The target is a DUF4150 domain-containing protein from Enterobacteriaceae. The site of interest combines a β-strand near its N-terminus, a short strand from much later in the chain, and the loops beside them.

Target sequence: MDTRVYINNREACSKASDGVSKAAFPDPCWTPPSPPAGPIVVPYPNTAYASALKDGTTTIFVCNSMVAKESISYFSTSTGDEGATQTQPKGVITGVINGNAYFKSWSPNVKFEGKCVARHEDLMTHNHGSEPGNTGLFPYVSKGFFGGMPVKMNRRNRKGLCAG

The starting design is a 64-residue minibinder: GERLNLQNDPAANRATLTDHDDDDGRTQTATYDPRSGRLDRPDDFLDLSDDELRAFFRAAVQIQ

Every complex here is a computer model, and every outcome is a prediction rather than a measurement.

At the start, the binder's first strand pairs with the target's N-terminal strand through backbone hydrogen bonds to target R4, Y6 and N8, while a binder helix rests against target F112. Each trial modifies the current lead, the best design up to that point.

What does E2I do in the binder's first strand, where the glutamate only grazes target R4? Predicted affinity is about the same, so the starting design stays. The isoleucine lies against target M1 and T3, and its backbone hydrogen-bonds to target D2 and R4. A β-branched residue plausibly helps extend the strand pairing, though here that brings no clear gain.

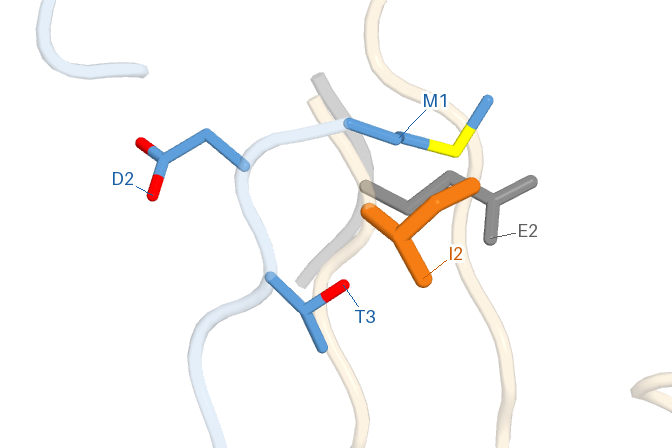
E2I beside target M1, D2 and T3, with the old side chain in gray, the new one in orange and target residues in blue. In every panel, a dashed line is a polar contact in that particular model; some don't hold up in repeat predictions, and the text doesn't count them.

How about L4I, at a position whose backbone pairs with target R4 and Y6? The variant comes out level in the prediction and is set aside. The pairing persists, I4 reaches target L161, and binder D22 gains a salt bridge to target R4. Either hydrophobic side chain seems able to support these backbone bonds.

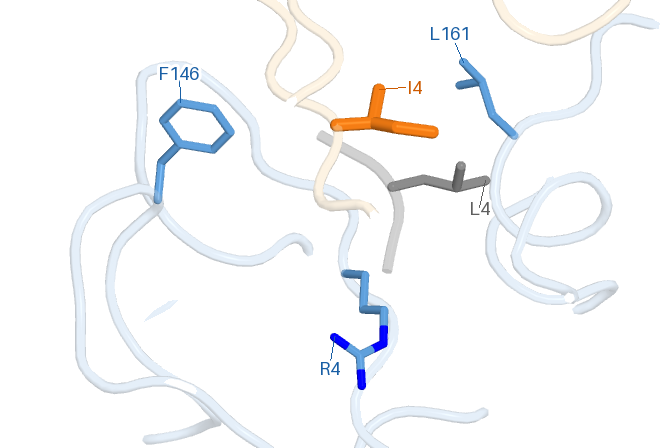
L4I with target R4, F146 and L161.

What happens with N5E and D44P together? Binder N5 touches target Y6, N9 and F146 and hydrogen-bonds to N9, while D44 sits in a binder loop with no lasting target contact. Predicted affinity is far lower, and both substitutions are dropped. The model finds no reliable placement for this binder. Glutamate is longer, charged and lacks asparagine's hydrogen-bond donor, so it may fit poorly by target N9, but the proline could also disturb the fold.

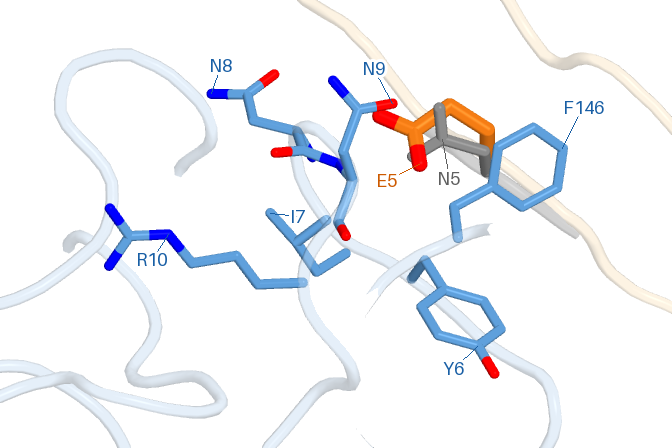
N5E among target Y6, N8, N9 and F146.

What if E2I is paired with Q62P? Binder E2 skims target R4, and Q62, in the binder's tail, has no regular partner on the target. This pair comes out ahead in the prediction and becomes the current lead. I2 bonds through its backbone to target D2 and R4 and touches T3, while P62 settles against target K111. Since E2I alone changes little, the proline appears to matter, by itself or in combination. Its ring may stiffen the tail against the lysine's hydrocarbon stem.

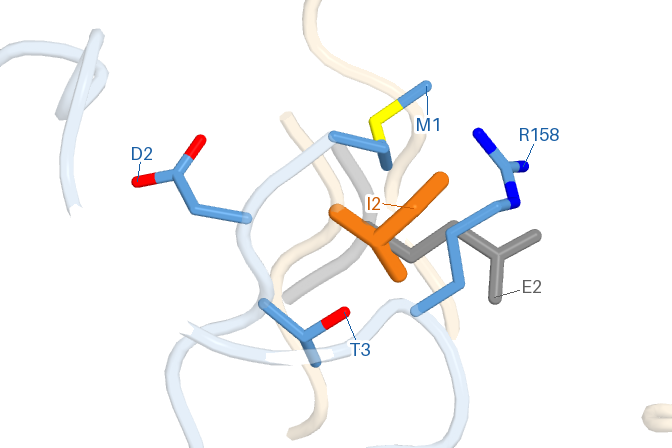
E2I with target M1, D2, T3 and R158.

How do G1Q, Q7N and F45Q fare? Binder G1 brushes target M1, D2 and K152, binder Q7 brushes target N8 and N9, and loop residue F45 makes no consistent contact. The variant is expected to be a much weaker binder and is discarded. Q1 and binder R3 now lean on target R4, I2 loses its strand pairing, and positions 7 and 45 gain nothing. A side chain at position 1 may unsettle the strand's end, or losing the phenylalanine may loosen the binder's fold.

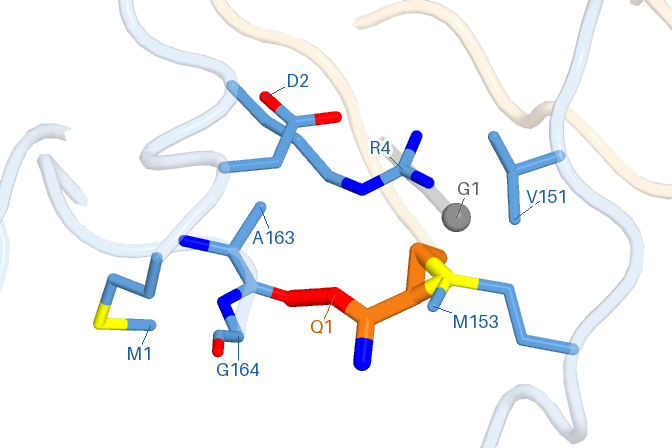
G1Q near target M1, D2, R4 and M153.

What comes of combining L4I, Q7N and P10D? In the current lead, L4 pairs with target R4 and Y6 and touches T3 and V5, Q7 grazes target N8 and N9, and P10 rests on target N109. Predicted affinity is higher, and all three are carried forward. D10, in the loop after the first strand, adds a hydrogen bond to N109. I4 keeps only the backbone bonds, and N7 remains peripheral. Binder R3 and F56 gain contacts with target R4 and I60 respectively, although I2 loses its pairing. A carboxylate accepting a bond from asparagine is an appealing explanation, but this trial does not isolate it.

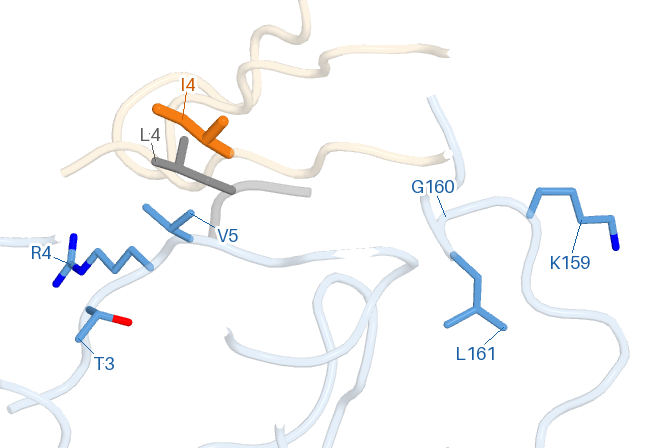
L4I with target T3, R4, V5 and L161.

What about I4W with N5E, in the middle of the paired strand? I4 bonds to the backbone of target R4 and Y6, and N5 engages target Y6, N9 and F146. The variant falls far behind in the prediction, with no dependable bound arrangement, and is not kept. This second setback involving N5E adds to the suspicion that the amide matters, though a bulky tryptophan could be disruptive too.

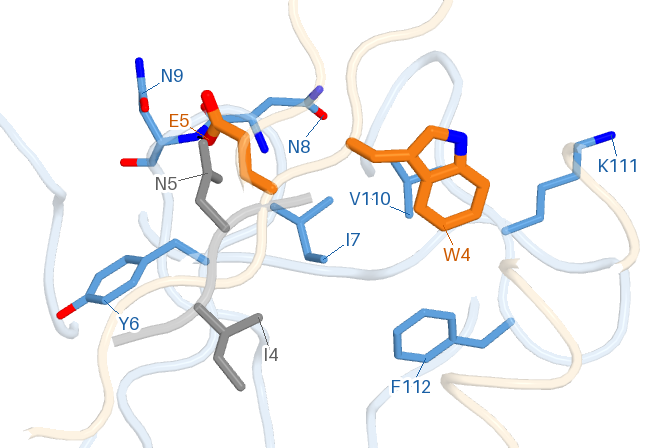
N5E and I4W with target Y6, N9, V110 and F112.

Do Q28S, in the binder's third strand, and L46P, in a loop, make a difference? Neither original residue holds a steady contact with the target. The variant scores below the current lead, which stays. The binder shifts, S28 remains out of contact, and P46 just reaches target R158. These contacts do not explain the decline, which might arise within the binder's fold.

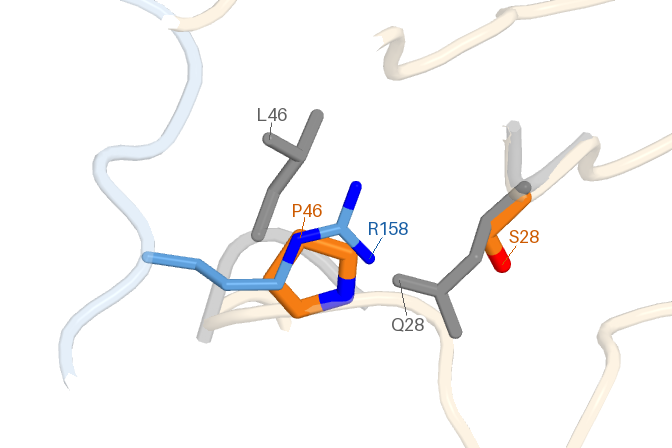
L46P and Q28S, with target R158.

What does A59S do in the binder's helix, where alanine lightly touches target K111? Predicted affinity is essentially unchanged, and the alanine stays. Serine makes the same glancing contact, suggesting that its hydroxyl finds little to do. Elsewhere, binder R3 picks up a hydrogen bond to the backbone of target G148.

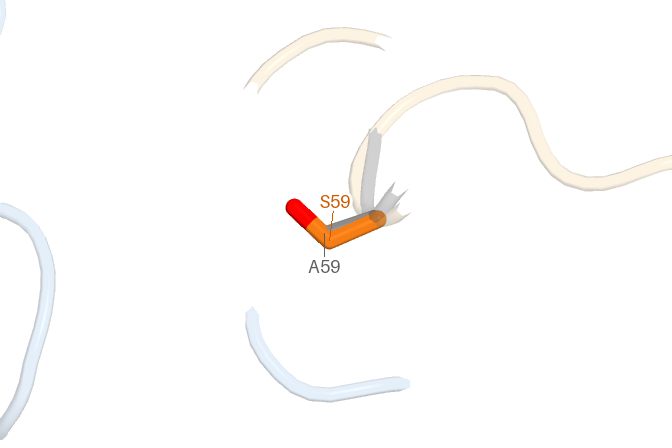
A59S, with no target residue close enough to draw.

And A59L together with A60D? While A59 only skims target K111, binder A60 forms a backbone hydrogen bond with it. This variant scores far below the current lead and is dropped. No trustworthy pose emerges. Aspartate is a poor helix former and would bring charge near target F112, which may outweigh any attraction to K111, but the leucine's share is unknown.

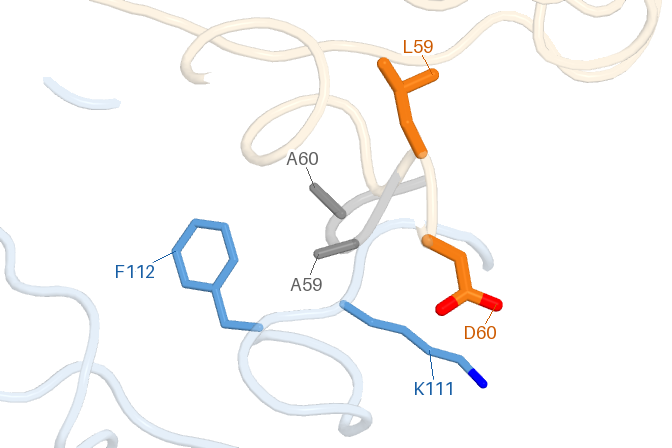
A60D and A59L beside target K111 and F112.

What about D19I, in the binder's second strand, where aspartate has no stable target contact? The variant is expected to be a stronger binder and becomes the current lead. I19 makes no steady contact either, but the pose changes. Binder I2 regains its backbone bonds to target D2 and R4 and its contact with T3. Meanwhile, binder R3 and D22 let go of target R4, and binder F56 leaves target I60. The benefit is probably indirect: isoleucine favors strands far more than aspartate does and may steady the sheet that presents the binding edge.

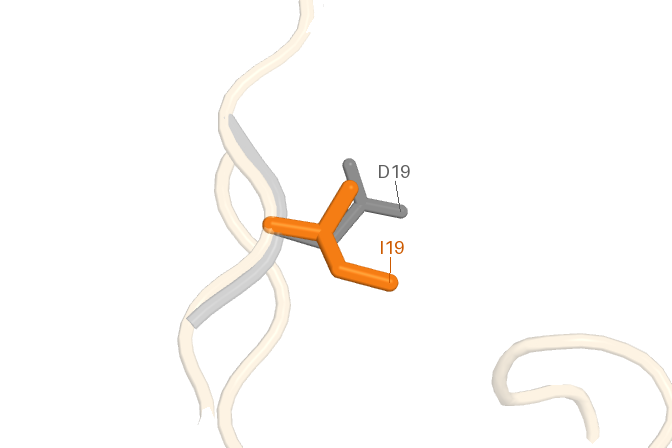
D19I, with no target residue near enough to be shown.

How does the binder respond to R3I, N8T and A60E? R3 lies against target Y6, binder N8 hydrogen-bonds with target N8 and N109, and A60 bonds to the backbone of target K111. Predicted affinity is far lower, so none is kept. The binder can no longer be placed with confidence. Threonine may upset the bonding around N109, and position 60 again receives an acid, but with three interface positions changed the cause stays open.

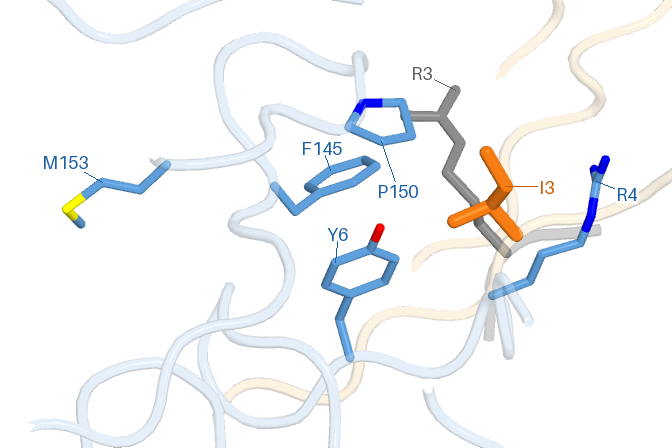
R3I with target R4, Y6, F145 and M153.

What if the helix takes F56G and A60L? F56 rests on target F112, and A60 has its backbone bond to target K111. The prediction is about even, leaving the current lead in place. In a shifted pose, G56 loses touch with the target, while L60 keeps the backbone bond and covers F112. The leucine may supply the hydrophobic contact that the phenylalanine gives up.

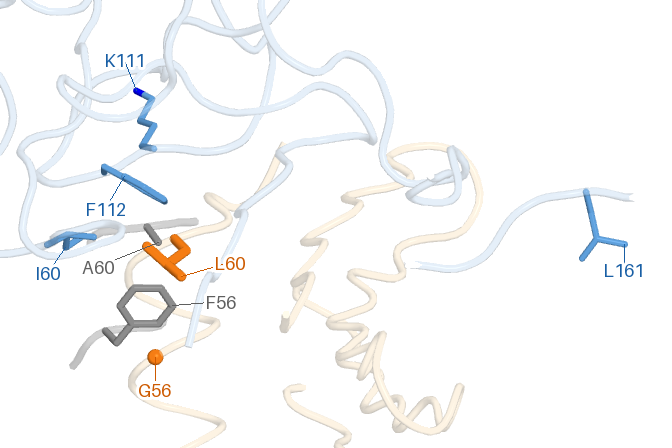
A60L and F56G with target I60, K111, F112 and L161.

What does D10T change, given that the aspartate touches and hydrogen-bonds to target N109? It scores alongside the current lead and is not adopted. The binder moves, but T10 still bonds to N109. This suggests that a small polar partner is enough here, with no need for a negative charge.

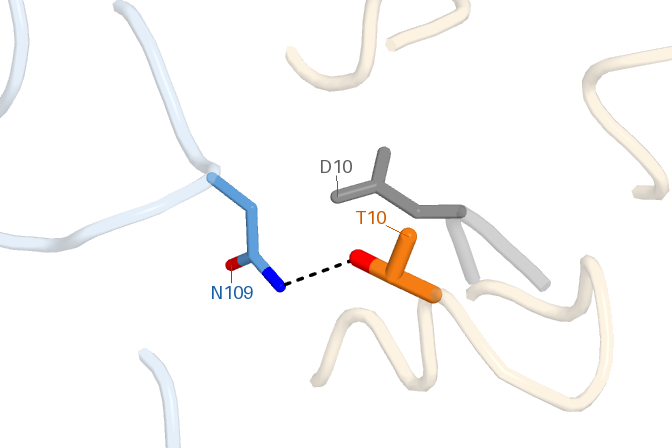
D10T next to target N109.

How do I2Y, F56I and P62K play out? I2 pairs with target D2 and R4 and touches T3, F56 meets target F112, and P62 meets target K111. The variant comes out far behind in the prediction and is discarded. The binder repositions, with Y2 against target R155 and G1 bonded to the backbone of target M153. I56 and K62 merely graze target L161 and K111 respectively, and D10 loses target N109. Several anchors probably give way together, and lysine beside lysine may add repulsion.

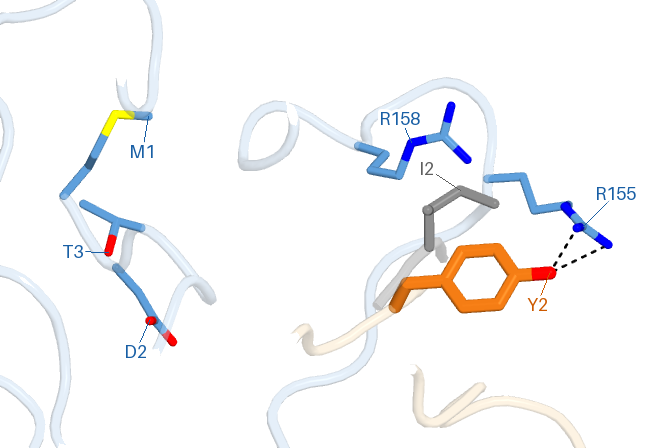
I2Y with target M1, D2, T3 and R155.

What does G1V do alone, replacing a glycine that scarcely meets target D2? The result is expected to be a much weaker binder, so glycine stays. The pose shifts, V1 contacts target R4 and K152, binder N5 reaches target F145, and I2 loses its pairing. As with G1Q, a side chain here seems to draw the strand's end out of position. Lost pairing cannot be the whole explanation, however, because the trial introducing P10D loses it too and still improves.

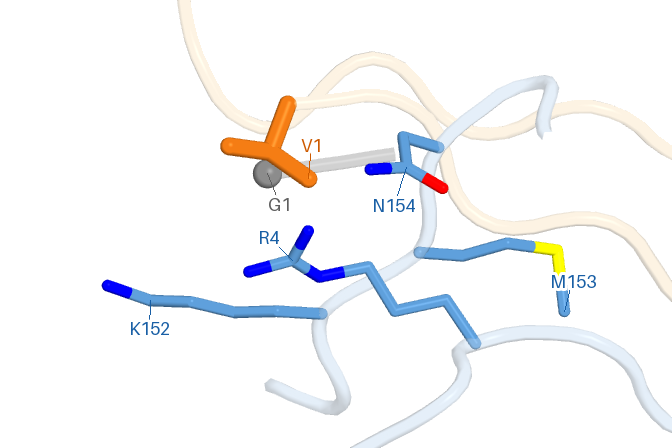
G1V with target R4, K152, M153 and N154.

What about I2L with L46K? I2 has backbone bonds to target D2 and R4 and touches T3, whereas binder L46 has no settled contact. Predicted affinity is lower, and the pair is dropped. L2 retains only the bond to R4, and K46 finds no partner. Leucine may hold the strand less well than β-branched isoleucine, although both trials that replace L46 decline, so that residue may matter too.

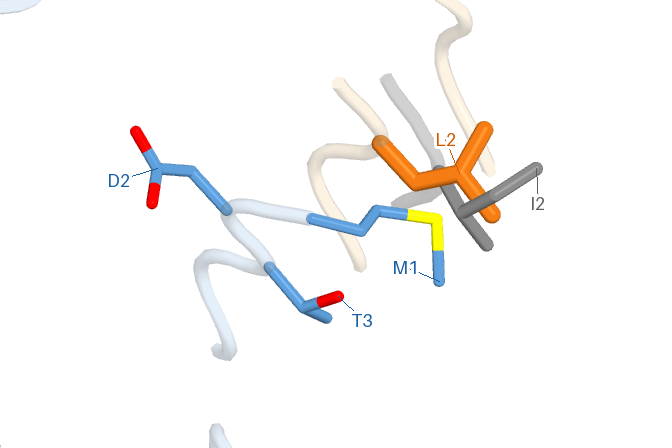
I2L beside target M1, D2 and T3.

What follows from the charge reversal R3E, where arginine lies against target Y6? Predicted affinity holds about steady, and the arginine is retained. The pose shifts, but glutamate also rests on Y6. The contact probably relies on the hydrocarbon stem that the two side chains share.

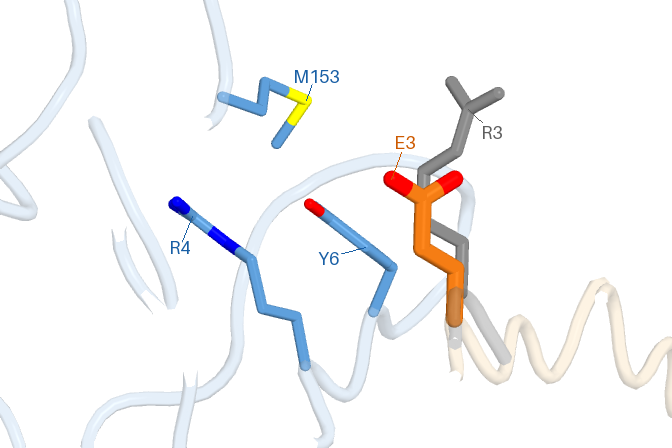
R3E with target R4, Y6 and M153.

The best design overall carries E2I, L4I, Q7N, P10D, D19I and Q62P, and its predicted affinity is far higher than that of the start.

Final sequence: GIRINLNNDDAANRATLTIHDDDDGRTQTATYDPRSGRLDRPDDFLDLSDDELRAFFRAAVPIQ

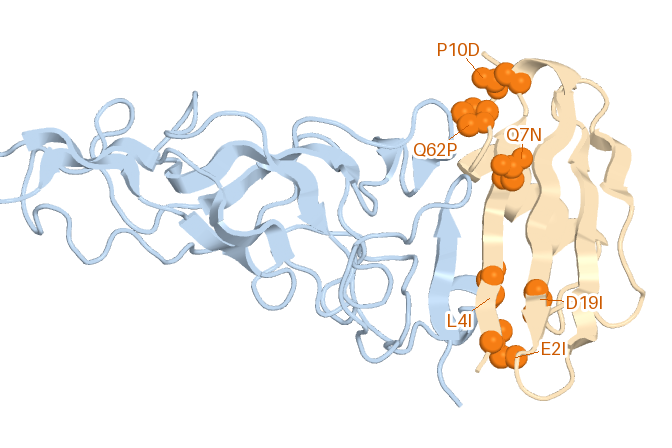
The final complex, with the target in pale blue, the binder in pale orange and side chains that differ from the start as orange spheres.

For this target, the predictions favor a binder strand whose positions 2, 4 and 6 pair with the backbone of target D2, R4, Y6 and N8. The preferred pattern is glycine at 1, isoleucine at 2, isoleucine or leucine at 4, and a long side chain of either charge at 3 to lie on target Y6. Binder L6, never varied, contacts target V110. Polar residues meet the target's asparagines: binder N5 bonds to target N9, while binder N8 and an aspartate or threonine at 10 bond to target N109. Behind this edge, isoleucine is favored over aspartate at 19.

At the second patch, the models favor a large hydrophobic residue at binder position 56 or 60 to cover target F112, a backbone bond from 60 to target K111, and proline at 62. They disfavor replacing the first glycine, most clearly with valine. Glutamate at 5, acids at 60 and replacements for L46 also look best avoided, though each appears only alongside other substitutions.